The target is a bacterial PadR N-terminal domain-containing transcription regulator.

Target sequence: MSIDAAGILERKNTDSMTTIKLETKATAMQQEAYWENLVKRSLCRFLLLAQLDKGPLHGYGINQAIKEACQGCCEPTEAMVYSTMKELQDGGYVDCRMEEHQGRQRRVCWLTESGQEAFKAAARVWQRMLPTVQGYVELALYEDK

Starting binder: QIPDFDGEEAFEIFEHVWDNRGNRIARRLLARLLATETSDEFRRAAYAAWQWMNSPEGRRRRRAAAAR

The predicted pose of the binder on its target:
Amino acid sequence: MSIDAAGILERKNTDSMTTIKLETKATAMQQEAYWENLVKRSLCRFLLLAQLDKGPLHGYGINQAIKEACQGCCEPTEAMVYSTMKELQDGGYVDCRMEEHQGRQRRVCWLTESGQEAFKAAARVWQRMLPTVQGYVELALYEDK
Amino acid sequence: QIPDFDGEEAFEIFEHVWDNRGNRIARRLLARLLATETSDEFRRAAYAAWQWMNSPEGRRRRRAAAAR
Repeated sequence: MSIDAAGILERKNTDSMTTIKLETKATAMQQEAYWENLVKRSLCRFLLLAQLDKGPLHGYGINQAIKEACQGCCEPTEAMVYSTMKELQDGGYVDCRMEEHQGRQRRVCWLTESGQEAFKAAARVWQRMLPTVQGYVELALYEDK
Repeated sequence: QIPDFDGEEAFEIFEHVWDNRGNRIARRLLARLLATETSDEFRRAAYAAWQWMNSPEGRRRRRAAAAR
């Protein structure tokens, strides 16, 4: 098995490949996976701000905190987490510093003042939308008699 | 077989590709990383990025960036 600079070649040829394709790449709107993908993309930035508002986090800790917060639904991917972290750093909402911890280098990140204000602004938007979303969920799942 | 990158190593690889995204190869590597949906996919894309970082071309670009 070889991988070139673009990482094109990876082999996943097993008898279960058909099942994996059917289960993991549902694109139809009647599939919950379609909606989970949209939700995780929408929530990644907010969840990152929320976790960092609780205190500074280091690299793996950030991914773990997000996974725990999602509780099995709509988890942002590692790529979403890392790209969002870089965007937040580039925008001045997050600062990071390399620290030596027990002989190892670790990246530690925290919200700046602008990041704290961004978190509150995002929370106000979600606060306005949540009652509406809940109301239509109840309508869709619980019919009137 | 893919090296077992720990979380800090994975982030460092991602960061390097992100910071060099003006380069055509790095831009392709970044696009592949961003398209991953599972940890296994991410690790495979990260391995390709790691290989590029350690190629003659990748080493030249790291040295040029450090000299700035």

All structures and binding effects here are computed by a model, not measured.

## Step 1: R44V

Arg44, in the binder's helix 3, has no steady contact with the target. The R44V variant is predicted to perform better than the starting design and becomes the parent sequence. Val44 makes no lasting contact either, so the interface does not explain the gain.

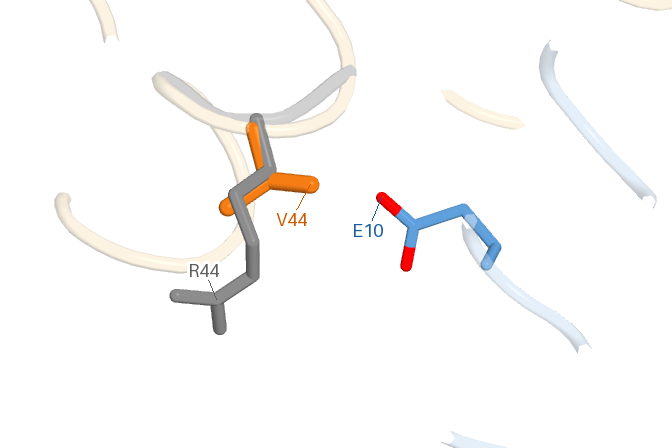
R44V and target Glu10, with the old binder overlaid on the new pose; close-ups show old side chains in gray, new ones in orange and target residues in blue. These views use one predicted model apiece and draw its polar contacts as dashes; the text counts only contacts that most of the models share.

## Step 2: F11L/L29K

Binder Phe11, in helix 1, packs against target Tyr82, Met85, Lys86 and Arg107, while Leu29, in helix 2, has no regular partner on the target. The variant is a drop, with far worse predicted binding. The model cannot place it reliably. Leucine may underfill the phenylalanine's site, or lysine may disturb the binder's fold.

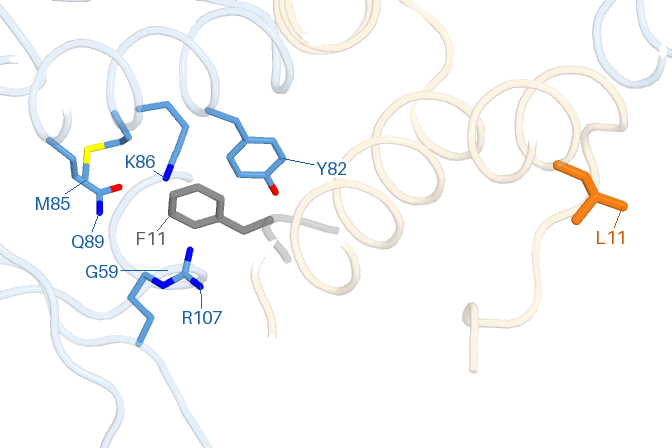
F11L overlaid on the parent's pose, with target Tyr82, Met85, Lys86 and Arg107.

## Step 3: L29F/V44A

Neither Leu29 nor Val44 of the binder consistently touches the target. Were the binder to take on L29F/V44A, the predicted result would be a large loss of binding. No dependable pose emerges. Both replacements of Leu29 fare badly, hinting at a structural role, though neither is tested alone.

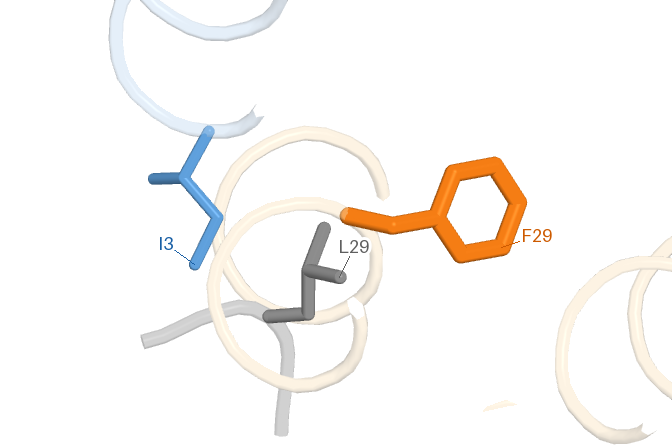
L29F overlaid on the parent's pose, with target Ile3.

## Step 4: E41Q/F42W

In the binder's helix 3, Glu41 makes no stable target contact and Phe42 rests on target Glu78, Ala79 and Tyr82. Against the target, this variant is predicted to perform far worse than the parent sequence. Its placement is uncertain. Tryptophan may be too bulky here, although the lost charge at 41 could also matter.

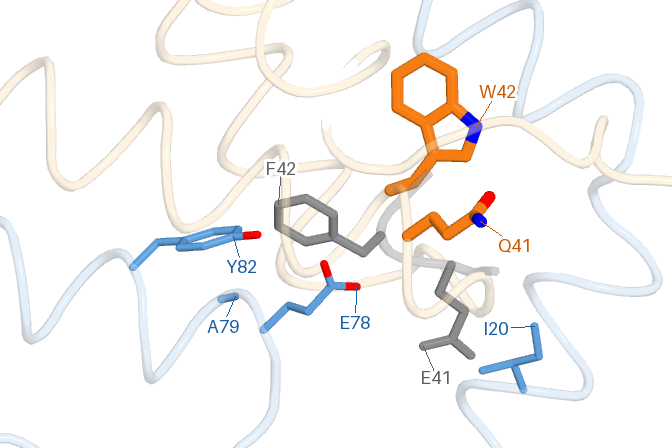
E41Q/F42W overlaid on the parent's pose, with target Glu78, Ala79 and Tyr82.

## Step 5: E8H

Binder Glu8, in helix 1, hydrogen-bonds to the backbone of target Gly59, Tyr60 and Arg107 and lies against Arg106. E8H is set aside, as it is predicted to bind worse. His8 retains only the packing on Arg106. A carboxylate can accept hydrogen bonds from several backbone NH groups at once, which histidine probably cannot match.

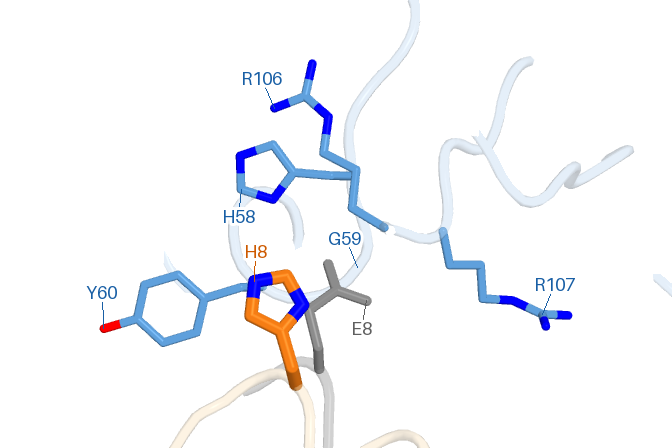
E8H with target Gly59, Tyr60, Arg106 and Arg107.

## Step 6: R28G

Arg28, in the binder's helix 2, has no persistent target contact. With R28G, predicted binding would stay about the same, so the parent sequence stands. Gly28 also lacks a steady partner, though the pose shifts. The arginine seems to contribute little.

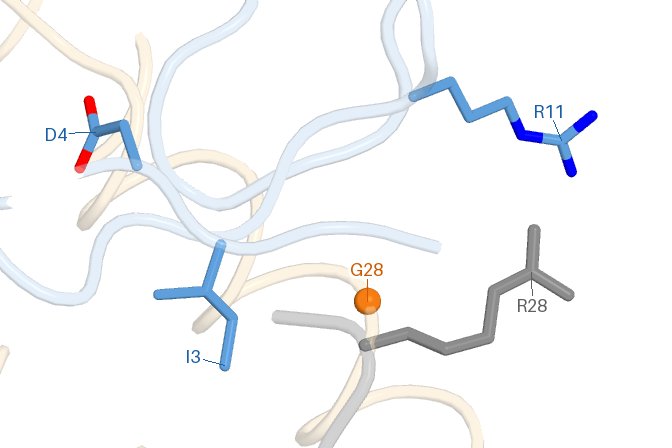
R28G with target Ile3, Asp4 and Arg11.

## Step 7: A10L/S39A

Binder Ala10, in helix 1, sits against target Tyr82, and Ser39, in helix 3, hydrogen-bonds to target Glu78. The variant is predicted to outperform the parent sequence, and both mutations carry forward. Leu10 stays on Tyr82, Ala39 only grazes Glu78, and binder Phe11 gains packing on target Ile62. Leucine may cover the tyrosine ring more fully, and alanine favors helices, but their contributions cannot be separated.

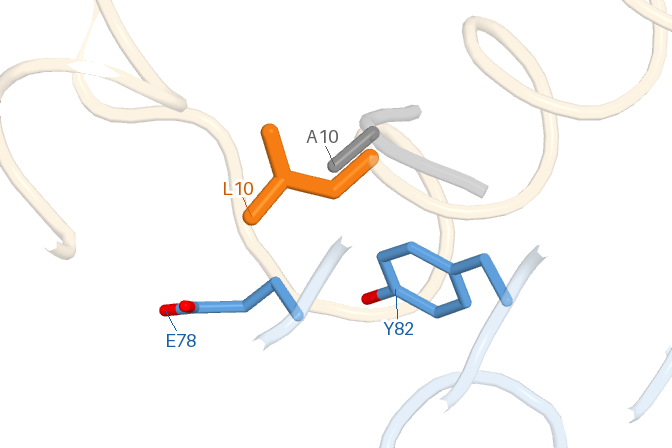
A10L with target Glu78 and Tyr82.

## Step 8: W18Y/D19Q

In helix 1, binder Trp18 lies across target Ser83, Lys86 and Glu87 and hydrogen-bonds to Asp90, while binder Asp19 forms a salt bridge with Lys86. This pair is rejected, with much weaker predicted binding. Tyr18 keeps the hydrogen bond and packs on Lys86 and Asp90, but leaves Ser83 and Glu87. Gln19 hardly reaches Lys86, and binder Arg21 loses its salt bridge to Asp90. A smaller ring and fewer charge pairs probably both cost something.

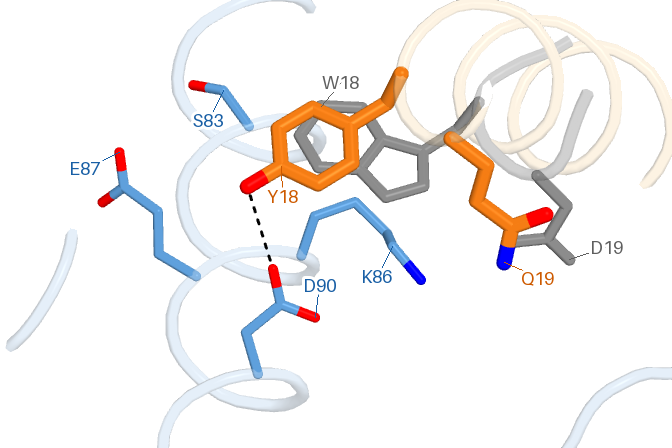
W18Y/D19Q with target Ser83, Lys86, Glu87 and Asp90.

## Step 9: F11Q/E37H

Binder Phe11 now nestles among target Gly59, Ile62, Tyr82, Met85 and Arg107, and loop residue Glu37 brushes target Lys25 and Thr77. Adopting F11Q/E37H would bring a large predicted loss of binding. Gln11 keeps only Tyr82, while His37 remains peripheral. Binder Glu8 trades its backbone hydrogen bonds with Tyr60 and Arg107 for a bond to target His58. Binder Glu15 loses its Lys86 salt bridge and gains packing on Arg107. Polar glutamine likely suits this largely hydrophobic pocket poorly.

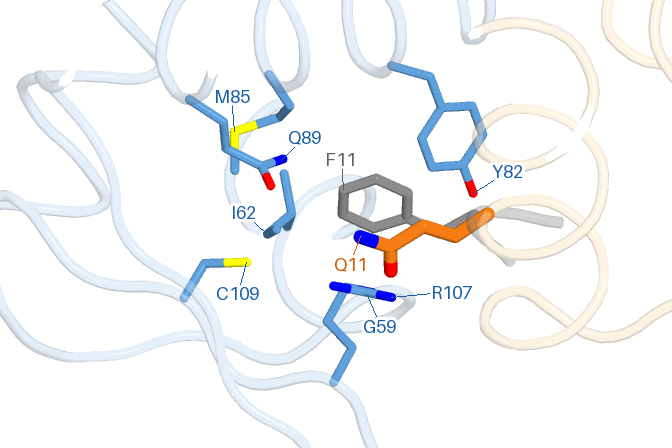
F11Q with target Gly59, Ile62, Tyr82, Met85 and Arg107.

## Step 10: L10I/F14M

Binder Leu10 touches target Tyr82, and Phe14, a helical turn away, covers Tyr82, Ser83 and Lys86. The variant is predicted to perform far worse than the parent sequence. Ile10 stays on Tyr82, but Met14 misses Lys86. Binder Glu15 also stops packing on Lys86, and binder Phe42 on Tyr82. The flat ring at 14 may organize its neighbors, though isoleucine could share the blame.

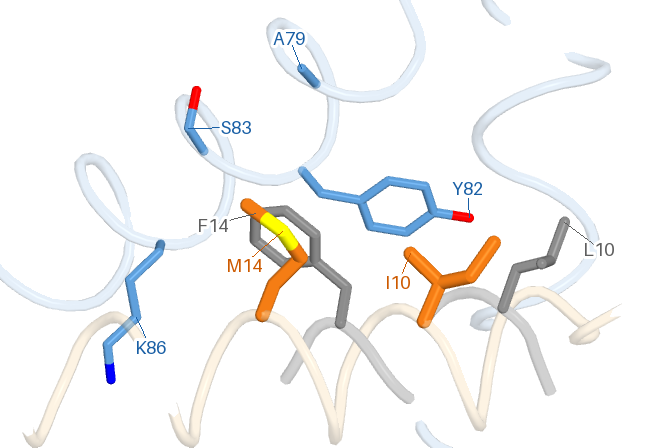
L10I/F14M with target Ala79, Tyr82, Ser83 and Lys86.

## Step 11: T36I/F42H

Binder Thr36, in a loop, skims target Thr77 and Ala79, while Phe42 packs against Glu78, Ala79 and Tyr82. This variant is dropped, since it is expected to bind far worse. The model settles on no reliable arrangement. Together with F42W, this suggests the patch prefers phenylalanine's size and nonpolar ring, but both tests include another mutation.

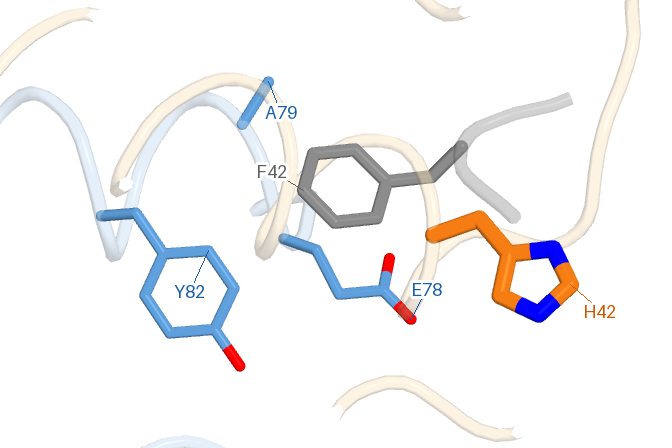
F42H overlaid on the parent's pose, with target Glu78, Ala79 and Tyr82.

## Step 12: F11I/E15L

Binder Phe11 occupies its pocket by target Ile62 and Met85, and Glu15, also in helix 1, forms salt bridges with target Lys86 and Arg107. Were the binder to take on both mutations, predicted binding would fall sharply. Ile11 reaches only Gly59 and Tyr82, and Leu15 touches Lys86 and Arg107 without pairing with their charges. The pose shifts, and binder Glu8 loses its hydrogen bonds to the target backbone. An underfilled pocket and a missing charge are both plausible causes.

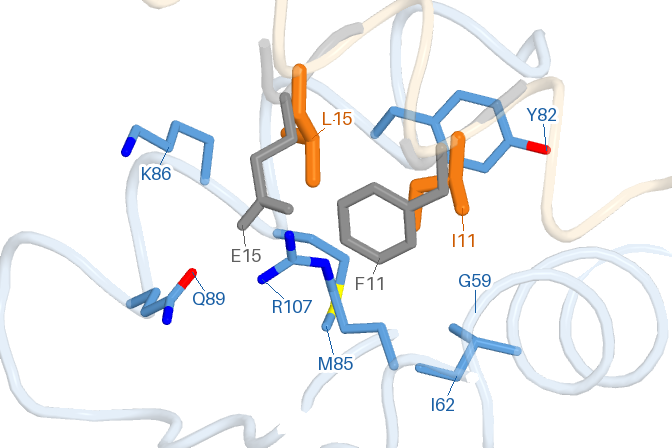
F11I/E15L with target Gly59, Ile62, Tyr82, Met85, Lys86 and Arg107.

## Step 13: E8D/W52F

Binder Glu8 hydrogen-bonds to the backbone of target Gly59, Tyr60 and Arg107 and packs against these and Arg106. Trp52, in helix 3, has no steady target contact. The variant is predicted to perform better and becomes the new parent sequence. Asp8 keeps the bonds to Gly59 and Tyr60, releases Arg107 and gains a salt bridge with Arg106, while Phe52 stays off the interface. The shorter acid may position its charge better, although W52F could help indirectly.

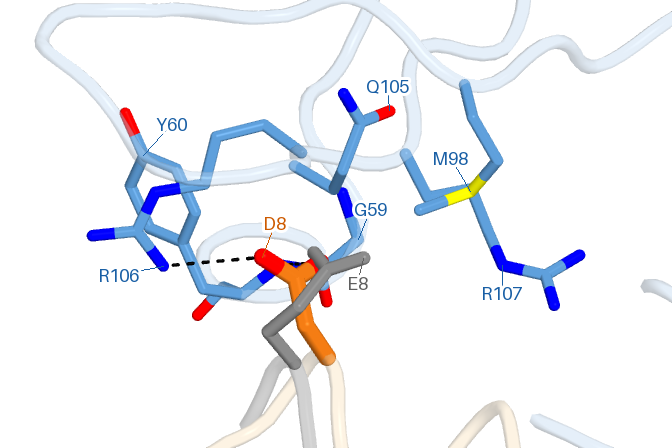
E8D with target Gly59, Tyr60, Arg106 and Arg107.

## Step 14: L10F/E37I

Binder Leu10 leans on target Tyr82, and Glu37 lightly touches target Lys25 and Thr77. The variant is discarded, with far poorer predicted binding. It yields no trustworthy pose. Phenylalanine may crowd Tyr82, or isoleucine may unsettle the binder's loop.

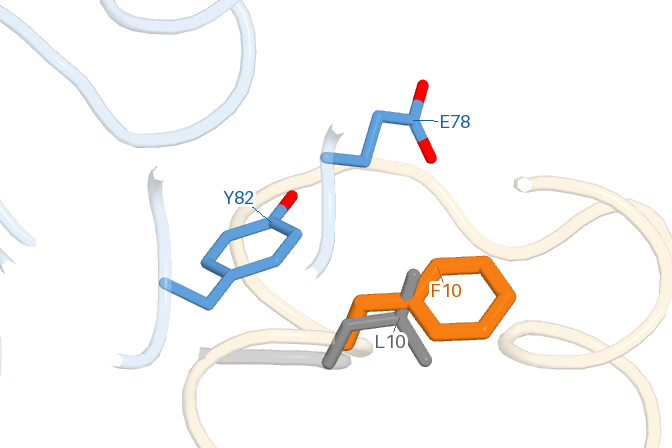
L10F overlaid on the parent's pose, with target Glu78 and Tyr82.

## Step 15: E12W/R43H

Binder Glu12, in helix 1, just reaches target Arg107, and Arg43, in helix 3, forms a salt bridge with target Glu78. Taking on E12W/R43H would mean a predicted loss of binding. Trp12 adds no real packing despite its size, and His43 has no stable partner. The missing salt bridge is the likeliest cause, since histidine is shorter and mostly neutral.

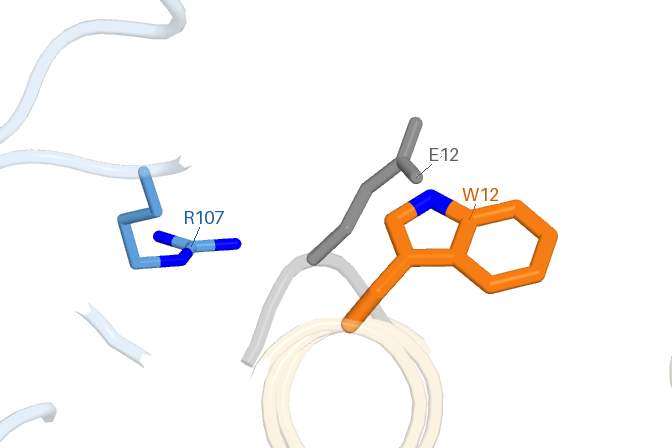
E12W with target Arg107.

## Step 16: F14S/R21W

Binder Phe14 spans target Tyr82, Ser83 and Lys86, and Arg21, in the loop after helix 1, pairs with target Asp90. The variant is predicted to fare far worse than the parent sequence. The model cannot position it with any certainty. Serine probably leaves a gap in the interface, and tryptophan cannot supply arginine's charge.

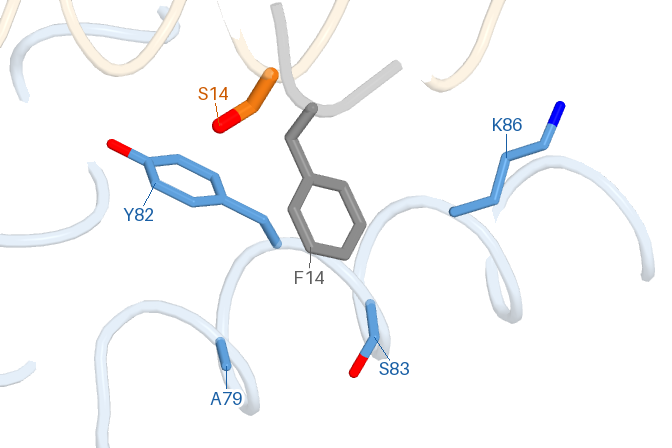
F14S overlaid on the parent's pose, with target Ala79, Tyr82, Ser83 and Lys86.

## Step 17: L10I/R21N

Binder Leu10 contacts target Tyr82, and Arg21 forms its salt bridge with target Asp90. This one is a drop, with weaker predicted binding. Ile10 still meets Tyr82, but Asn21 finds no lasting contact. The binder also loses Gly7's backbone hydrogen bond to Tyr82 and Arg43's salt bridge to Glu78, although its Asp19 no longer sits near the like-charged Asp90. The lost charge at 21 or isoleucine's branched shape may be responsible.

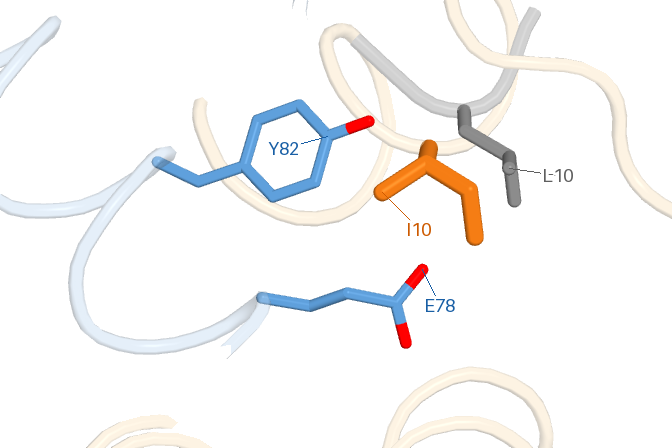
L10I with target Glu78 and Tyr82.

## Step 18: L33N

Leu33, in the binder's helix 2, makes only glancing contact with target Ala79. With L33N, the predicted result would be a large loss of binding. No credible pose is found. So slight a contact does not explain this; the leucine may instead hold the binder's helices together.

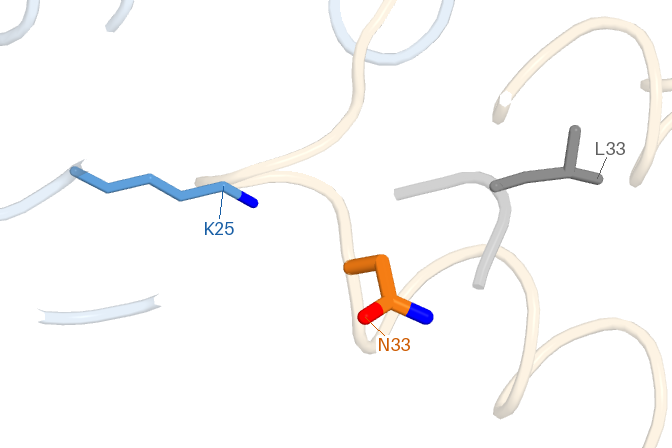
L33N overlaid on the parent's pose, with target Lys25.

## What the target wants

The best design is the step 13 variant, carrying E8D/A10L/S39A/R44V/W52F. It is predicted to bind far better than the starting design, with a confidently modelled interface.

Final binder: QIPDFDGDELFEIFEHVWDNRGNRIARRLLARLLATETADEFRVAAYAAWQFMNSPEGRRRRRAAAAR

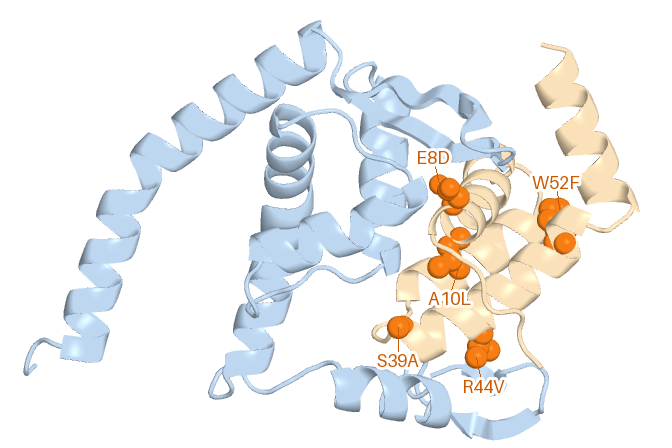
The final complex, with the target in pale blue, the binder in pale orange and side chains that differ from the start as orange spheres.

The predictions favor a hydrophobic, largely aromatic face against the target helix bearing Tyr82 and Lys86. On the binder, Phe11 fills the pocket by target Ile62 and Met85, Phe14 and Trp18 lie along the helix, and Leu10 and Phe42 pack on Tyr82.

Around that face, they favor complementary charges. Binder position 8 suits an acid, with aspartate in the best design, to engage the backbone of target Gly59 and Tyr60 and pair with Arg106. Binder Asp6 pairs with target Arg104 and Arg106, Glu15 with Lys86 and Arg107, and Asp19 with Lys86. Binder Arg21 and Arg43 meet target Asp90 and Glu78.

The predictions disfavor replacing the interface aromatics, putting isoleucine or phenylalanine at binder position 10, neutralizing the paired charges, or disturbing binder Leu29 and Leu33, which may support the fold. Most of these cautions rest on double mutants, so individual contributions remain uncertain.